The target was a STAS domain-containing protein from Methanosphaera.

Target sequence: MVKELEVVNIIPRILSIGEIAKELFKEINKISDNEIILNFKGVEYMCVSFAQEYGHQKKLSKKKITETNISKENENLLNLSKNLYIY

Starting nanobody, numbered sequentially along the chain: QVQLQESGGGSVQPGGSLTLSCAASGYNSDRIVIGWFRQAPGKENEGVAAINIDSGRPTYADSVKGRFTISRDNAKDTVYLRMNSLKPEDTAIYYCASIRISSVTDAATFYWGQGTQVTVSS

Co-folded model of the target and the binder:
């Protein structure tokens, strides 16, 4: 089964630090579904620190995670952070 | 404003080499990263390599470590991606990007080049 989560119902609209990404994945890990859709509607912007921890947590997760309603700039940041650490 | 121009793409046989260039001008921020991204048909855009302009520190995706080298010519504002031991899986459109990171908010802004095709086939 696929479960959709609106991220702004779980974490703040400004994604400023890596601890926020850790909290998001803590909630994802409580869910039994193996496919998770993360709906980014309402997120204002995403900082590098969040995106890099998000990428790390996503690699550790056994779940298939798909992002929706993500702005182009935030998508670019997630694509960067998937493979690269720029600090 | 920020202008990016890629060059150096082309076709090579497996095991071959190419060097991509990214001429980057017009940026005036204090936190700039220049990165190379690639997109193959039917695949997501992915980061390949990046270099922090201030520190000169390079970073690489695992899939290209040991084969690709990113470098910068300080005098020419040009970033290079030397690609060795090319594989068919490296076939993609390669994009240069300038990534401005705000020192106040840590938000990133991306400026993209137009892309250059790299084809690796026998």
């Amino acid at each position: 089964m696929v479960k959709e989560l609106e991220v702004v119902n779980i974490i703040p609209r400004i994604l400023s630090i890596g601890e926020i990404a850790k909290e998001l994945f803590k909630e994802i890990n409580k869910i039994s579904d193996n496919e998770i859709i993360l709906n980014f509607k309402g997120v204002e912007y995403m900082c590098v620190s969040f995106a890099q921890e998000y990428g790390h947590q996503k690699k550790l997760s056994k779940k298939k995670i798909t992002e929706t309603n993500i702005s182009k700039e935030n998508e670019n940041l997630l694509n960067l952070s998937k493979n690269l650490y720029i600090y | 404003q920020v202008q990016l121009q890629e060059s150096g793409g082309g076709s090579v046989q497996p095991g071959g080499s190419l060097t991509l260039s990214c001429a980057a001008s017009g940026y005036n921020s204090d936190r700039i990263v220049i990165g190379w991204f690639r997109q193959a048909p039917g695949k997501e855009n992915e980061g390949v390599a990046a270099i922090n302009i201030d520190s000169g520190r390079p970073t690489y995706a695992d899939s290209v470590k040991g084969r690709f080298t990113i470098s910068r010519d300080n005098a020419k504002d040009t970033v290079y991606l030397r690609m060795n031991s090319l594989k068919p899986e490296d076939t993609a459109i390669y994009y240069c990007a300038s990534i401005r990171i705000s020192s106040v908010t840590d938000a990133a802004t991306f400026y993209w080049g137009q892309g250059t095709q790299v084809t690796v086939s026998s």

All structures here were predicted, and every change in binding is a computed judgment of the modelled interface, not a measurement.

## Mutant 1: F110V

Computed binding fell steeply when F110V was made in the binder's CDR3. Phe110 had rested against target residues Glu73, Asn76, Leu77 and Leu80, with a hydrogen bond from its backbone to Glu73. With valine, the binder could not be placed reliably on the target. The short, branched side chain probably could not cover the helical surface that the aromatic ring had spanned. The starting design remained the parent sequence.

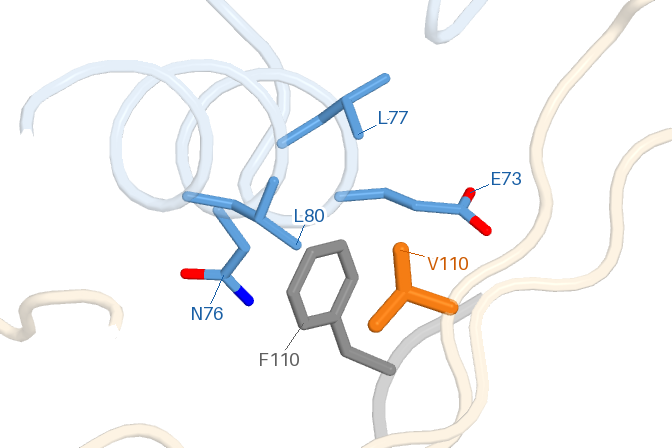
F110V beside target Glu73, Asn76, Leu77 and Leu80, with the old side chain in gray, the new one in orange and target residues in blue. The close-ups each come from a single predicted structure, whose polar contacts are dashed; only those that persist from model to model count as bonds in the text.

## Mutant 2: R57F and F110V

Pairing R57F in CDR2 with F110V also sent computed binding far down. Binder Arg57 had only grazed target Tyr87, whereas Phe110 had lain along the target helix, and again no dependable arrangement of the complex emerged. Because F110V was enough to cause such a loss by itself, the result said little about phenylalanine at position 57. Neither mutation was kept.

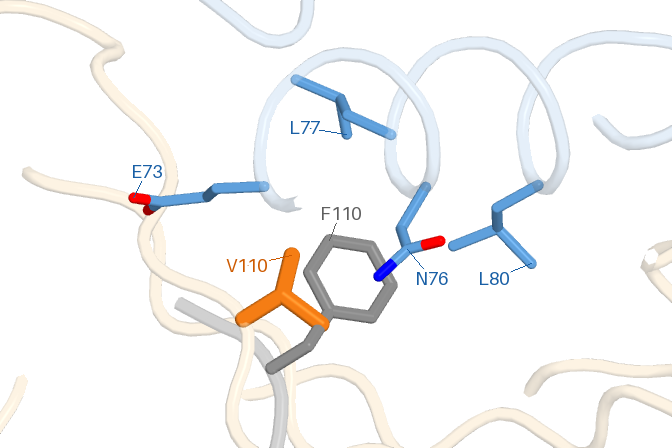
F110V with target residues Glu73, Asn76, Leu77 and Leu80.

## Mutant 3: V33Y and A107R

With V33Y in CDR1 and A107R in CDR3, computed binding rose sharply. Binder Tyr33 kept valine's contact with target Ile86 and added a hydrogen bond to the backbone of Tyr87. Binder Arg107 lay against target Tyr45, as alanine had, perhaps offering the ring a larger surface and a favorable positive charge. Two hydrogen bonds disappeared, from binder Asp106 to target Tyr87 and from the binder's Phe110 backbone to target Glu73. This comparison could not divide the credit between the mutations, and both entered the parent sequence.

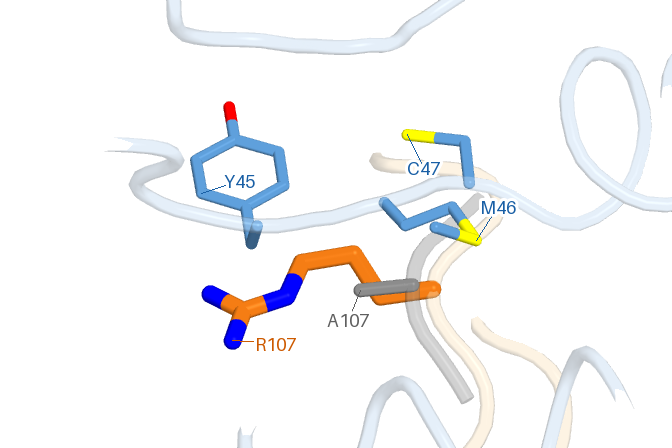
A107R with target residues Tyr45, Met46 and Cys47.

## Mutant 4: T105I and T109S

The CDR3 mutations T105I and T109S together lowered computed binding. Binder Ile105, like the threonine before it, only brushed target Cys47. Binder Ser109 came into marginal contact with target Glu73, where Thr109 had had no lasting partner. These small differences did not explain the loss, and the pair was discarded.

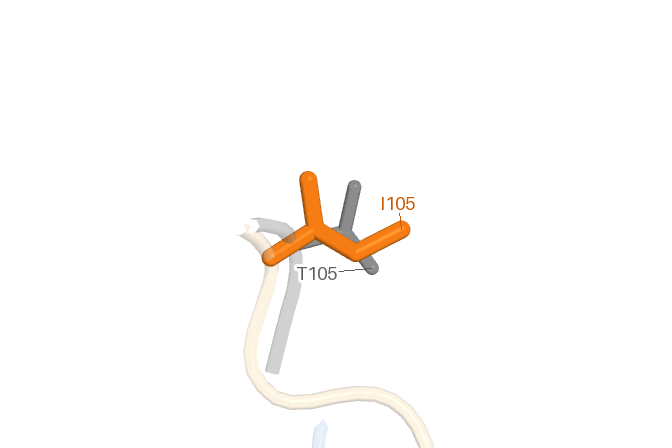
T105I, with no target residue near enough to be drawn.

## Mutant 5: T59V and T105W

A large drop in computed binding followed T59V in CDR2 combined with T105W in CDR3. In the parent sequence, binder Thr59 touched target Leu84 and hydrogen-bonded to the backbone of Tyr85. Valine, similar in shape but lacking a hydroxyl, kept the contact and lost the bond. Binder Trp105 still scarcely reached target Cys47, while binder Arg31 gained contact with target Tyr87. The missing bond, the bulky tryptophan or both may have been responsible, and the parent sequence stood.

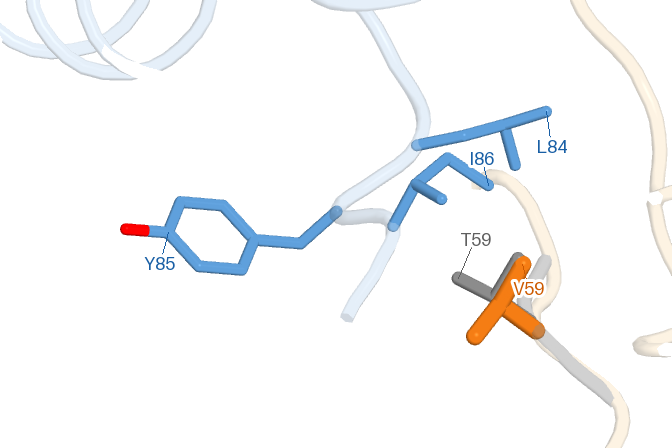
T59V with target residues Leu84, Tyr85 and Ile86.

## Mutant 6: R100Q

Computed binding went up with R100Q in CDR3. Neither arginine nor glutamine at this position held a persistent contact with the target, so the effect was presumably indirect. Elsewhere, binder Arg31 gained a hydrogen bond to the backbone of target Tyr87, and binder Arg57 also bonded to that tyrosine. Removing a long, charged side chain may have let the loops settle differently. R100Q joined V33Y and A107R in the parent sequence.

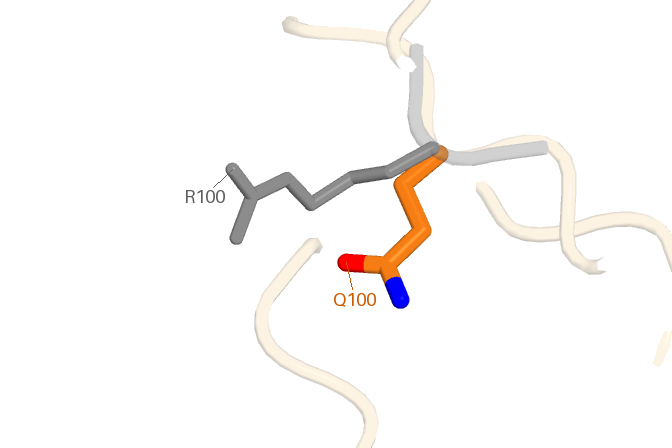
R100Q, with no target residue within drawing distance.

## Mutant 7: R57K

R57K in CDR2 left computed binding about level. Binder Arg57 had both leaned on target Tyr87 and hydrogen-bonded to it. Lysine preserved the positive charge and the contact but not the bond, which suggested that this bond contributed little. The mutation was not carried forward.

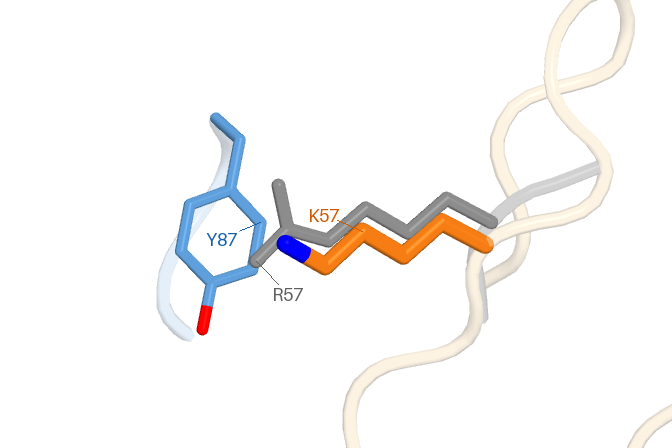
R57K beside target Tyr87.

## Mutant 8: R57W

When R57W put tryptophan at the same position, computed binding hardly moved. Binder Trp57 made no consistent contact with the target, giving up both the packing and the hydrogen bond that arginine had made with target Tyr87. Neither those interactions nor the positive charge therefore seemed essential. The parent sequence kept Arg57.

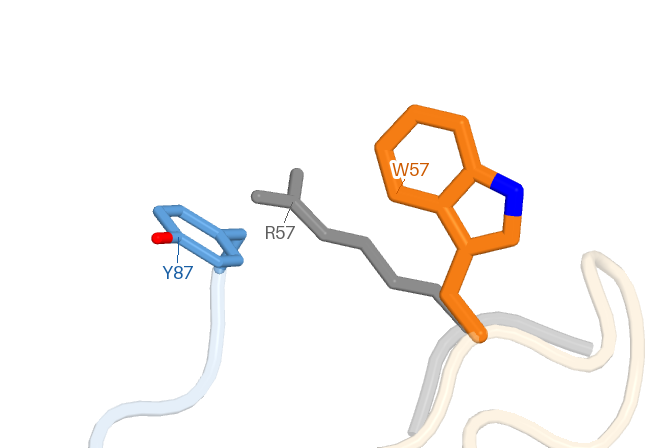
R57W shown with target Tyr87.

## Mutant 9: D106V

The CDR3 mutation D106V drove computed binding far down. Binder Asp106 had nestled against target Cys47 and Val48, sharing a main-chain hydrogen bond with Val48. It had also bonded to the backbone of target Val48 and Ser49 and to the Ser49 side chain. Val106 retained only glancing contact with Cys47 and Val48. A carboxylate suits the exposed backbone NH groups at the start of a helix, and valine's inability to satisfy them was a likely cause of the loss. Aspartate was retained.

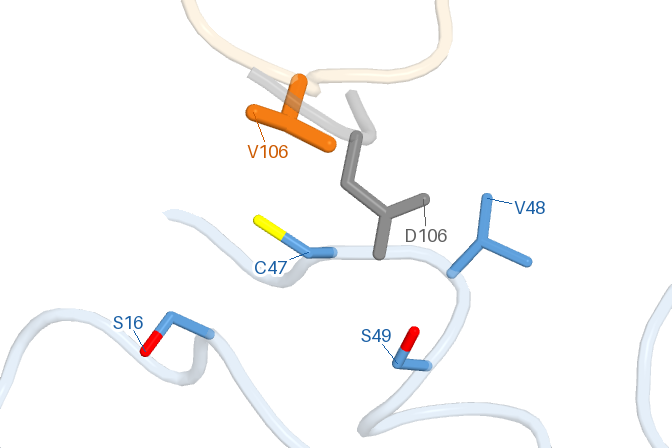
D106V with target residues Ser16, Cys47, Val48 and Ser49.

## Mutant 10: T105V

Computed binding declined with T105V in CDR3. The faint contact with target Cys47 was unchanged, but the neighboring binder residue, Asp106, lost a hydrogen bond to the backbone of target Val48. Since valine nearly matches threonine in size, the hydroxyl may have mattered, perhaps by helping the loop present Asp106. The parent sequence was unchanged.

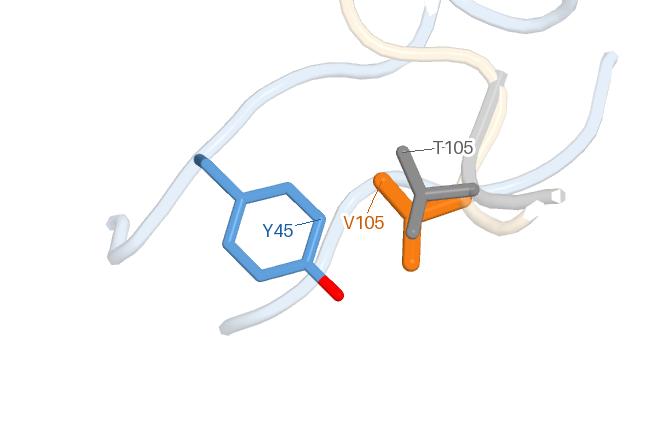
T105V near target Tyr45.

## Mutant 11: R31Y and D106V

Combining R31Y in CDR1 with D106V cut computed binding severely. Binder Tyr31 merely skimmed target Tyr87, whose backbone had been hydrogen-bonded to Arg31, and binder Arg57 lost its bond to the same residue. Binder Val106 sat against target Cys47 but made none of aspartate's hydrogen bonds. D106V alone had already produced a large loss, so the effect of R31Y remained unclear. Both were dropped.

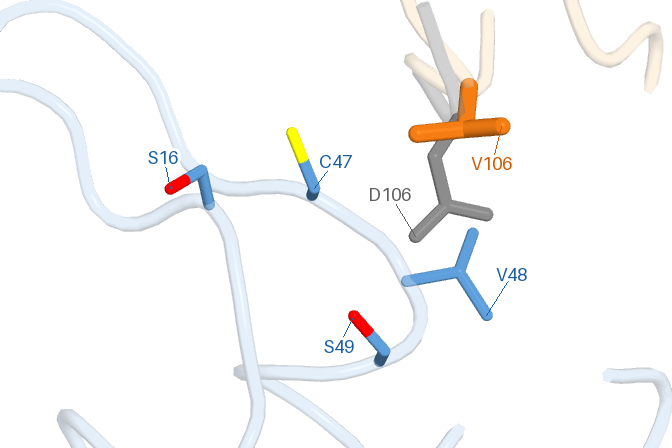
D106V among target residues Ser16, Cys47, Val48 and Ser49.

## Mutant 12: T105L

T105L in CDR3 brought computed binding down. Leucine reached target Cys47 no better than threonine had, and hydrogen bonds were lost from binder Asp106 to the target's Val48 backbone and from binder Arg57 to target Tyr87. Every mutant with a hydrophobic replacement at position 105 had lost ground, and both single mutations had disturbed Asp106. This was consistent with a supporting role for Thr105, which stayed in place.

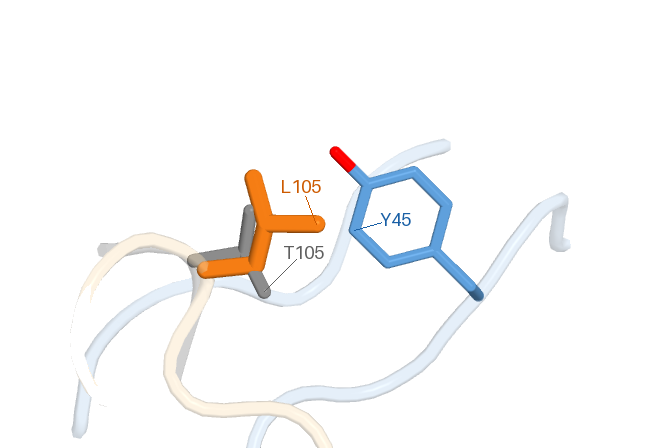
T105L near target Tyr45.

## Mutant 13: D106S

With D106S in CDR3, computed binding went down, though less than it had with valine. Binder Ser106 kept the contact with target Cys47 and the main-chain bond with Val48. It lost the packing against Val48 and aspartate's other bonds to Val48 and Ser49, and binder Arg57 no longer bonded to target Tyr87. A small polar residue apparently preserved the path of the loop but could not stand in for the carboxylate. It was not adopted.

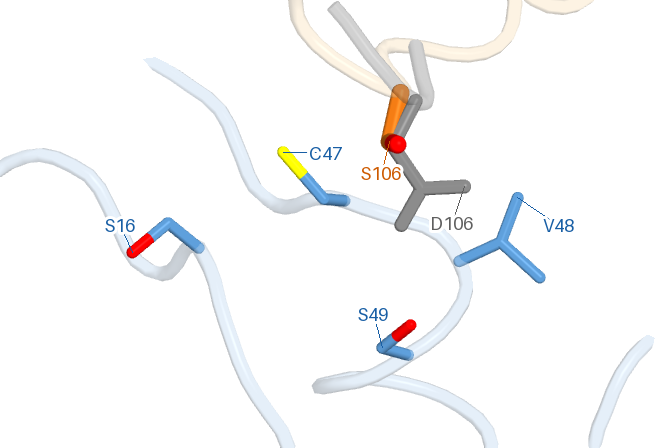
D106S with target residues Ser16, Cys47, Val48 and Ser49.

## Mutant 14: A108Y

A decrease in computed binding came with A108Y in CDR3. Binder Ala108 had lightly touched target Val48, Glu73 and Leu77. Tyrosine pressed against Glu73 and Leu77 and hydrogen-bonded to the target backbone at Glu73 and Asn74, as well as to the Asn74 side chain. The richer contacts did not account for the outcome, although fitting a large ring here may have strained the loop. Alanine remained in the parent sequence.

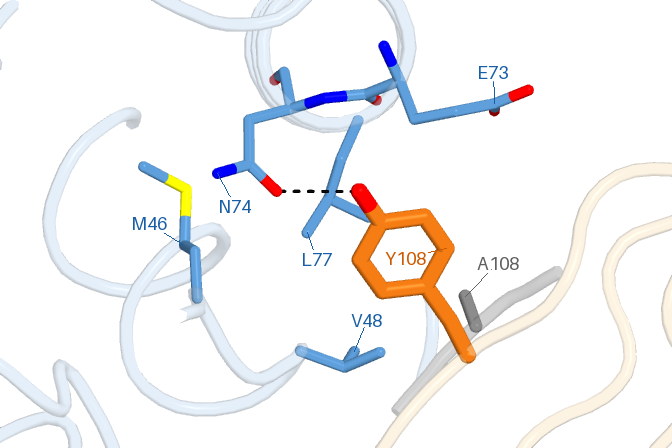
A108Y with target residues Met46, Val48, Glu73, Asn74 and Leu77.

## Mutant 15: R31Q

Computed binding was essentially unchanged by R31Q in CDR1. Arginine's hydrogen bond to the backbone of target Tyr87 gave way to a slight contact between glutamine and target Ile86. Binder Arg57 lost its hold on Tyr87, while binder Tyr33 gained a bond to the Ile86 backbone. Contacts at this end of the target chain seemed able to rearrange at little cost. The mutation was set aside.

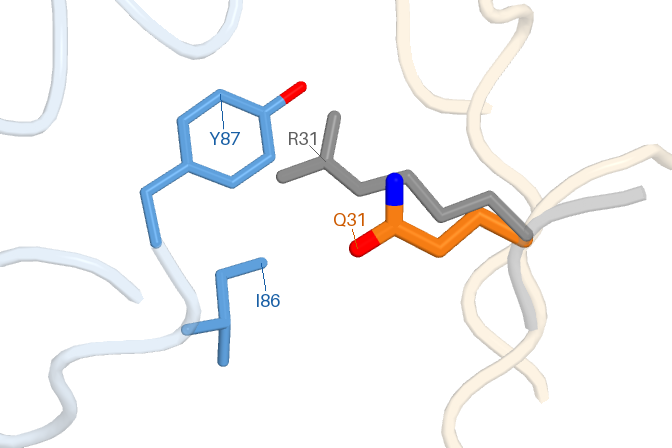
R31Q with target residues Ile86 and Tyr87.

## Mutant 16: R57Y

R57Y in CDR2 made no appreciable difference to computed binding. Binder Tyr57 lay against target Tyr87 without reproducing arginine's hydrogen bond. Lysine, tryptophan and tyrosine had all been tolerated here, which pointed to a permissive position. The parent sequence again kept arginine.

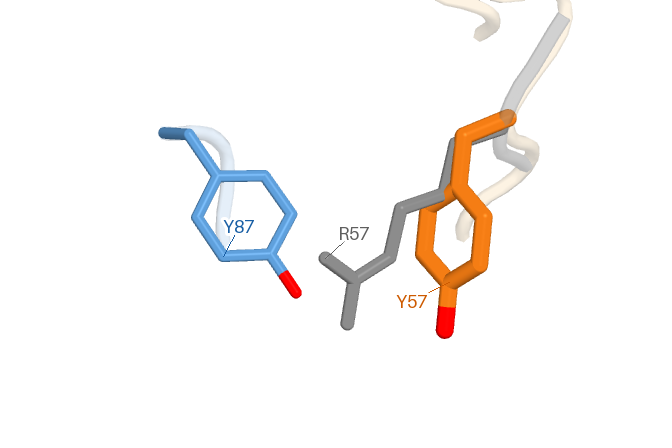
R57Y beside target Tyr87.

## Mutant 17: Y33V

Y33V, which restored the original CDR1 residue, raised computed binding. Binder Val33 kept the contact with target Ile86 and gave up tyrosine's bond to the Tyr87 backbone. Other binder residues regrouped around target Tyr87: Asp106 regained its hydrogen bond, Arg31 exchanged a hydrogen bond for packing, and Arg57 lost both kinds of contact. The smaller side chain may have let the target's terminal tyrosine settle more favorably.

Y33V was taken into the parent sequence. The result suggested that A107R had driven the gain in mutant 3, although A107R was never tested alone and the reversion was made with Gln100 present.

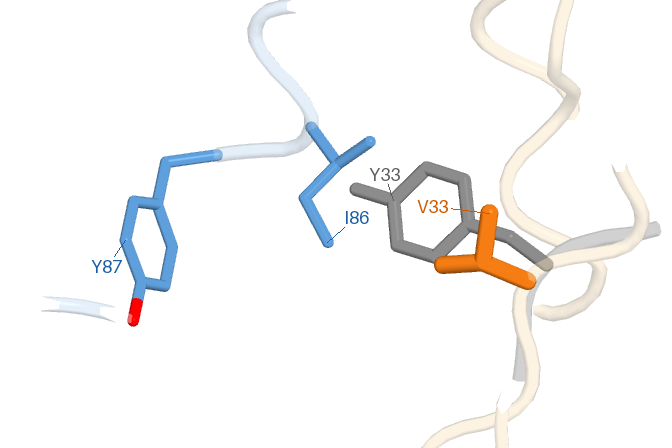
Y33V with target residues Ile86 and Tyr87.

## Mutant 18: P58L

After P58L in CDR2, computed binding stayed about where it was. Neither proline nor leucine engaged the target in a sustained way. Binder Arg57 replaced binder Arg31 in packing against target Tyr87, an apparently even exchange, and the mutation was not kept.

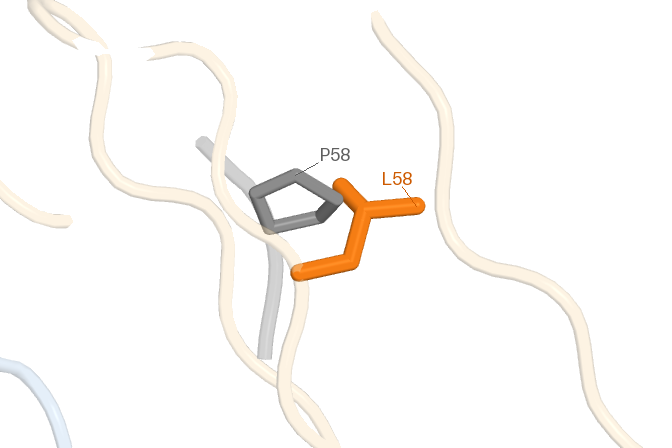
P58L, with no target residue close enough to appear.

## What the predictions favored

The best design differed from the start by R100Q and A107R. Its computed binding was far higher, and its interface was predicted with confidence.

Final sequence: QVQLQESGGGSVQPGGSLTLSCAASGYNSDRIVIGWFRQAPGKENEGVAAINIDSGRPTYADSVKGRFTISRDNAKDTVYLRMNSLKPEDTAIYYCASIQISSVTDRATFYWGQGTQVTVSS

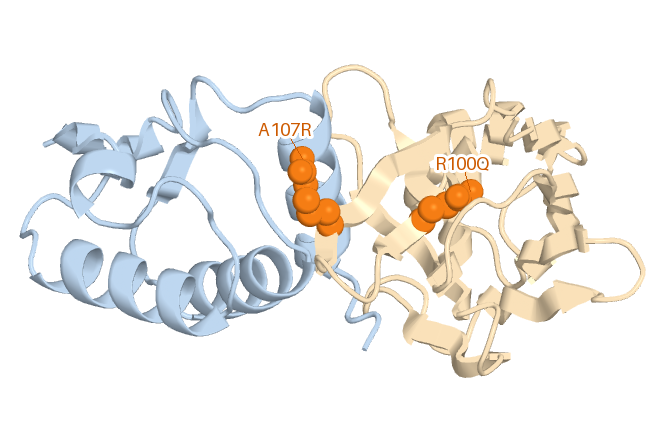
The whole final complex, with the target in pale blue, the binder in pale orange and the side chains changed by R100Q and A107R as orange spheres.

The predictions favored a binder with two chemically distinct anchors in CDR3. One was aspartate at position 106, hydrogen-bonded to target Val48 and Ser49. The other was a large hydrophobic ring at position 110, where phenylalanine covered target Asn76, Leu77 and Leu80. Around them, the preferred binder residues were threonine at 105, a small alanine at 108, glutamine over arginine at 100 and, by inference, arginine at 107 against target Tyr45.

Outside CDR3, compact valine was favored over tyrosine at binder position 33, facing target Ile86. Binder Thr59 bonded to the backbone of target Tyr85 and seemed worth keeping, though it was never changed alone. The binder's framework also took part, with Phe37 on target Leu80, Trp112 on target Asn76, Glu44 in a salt bridge with target Lys82, and Glu46, Gly47 and Ala61 around target Asn83. These positions went untested, as did Ile99 and Ile101 in CDR3, which touched target Leu80 and Val48, respectively.

The predictions argued against removing the carboxylate at binder position 106, shrinking 110 to valine, making 105 hydrophobic or placing a bulky ring at 108. Single mutations at 31, 57 and 58 made little difference, and added hydrogen bonds were not in themselves a reliable guide to computed binding.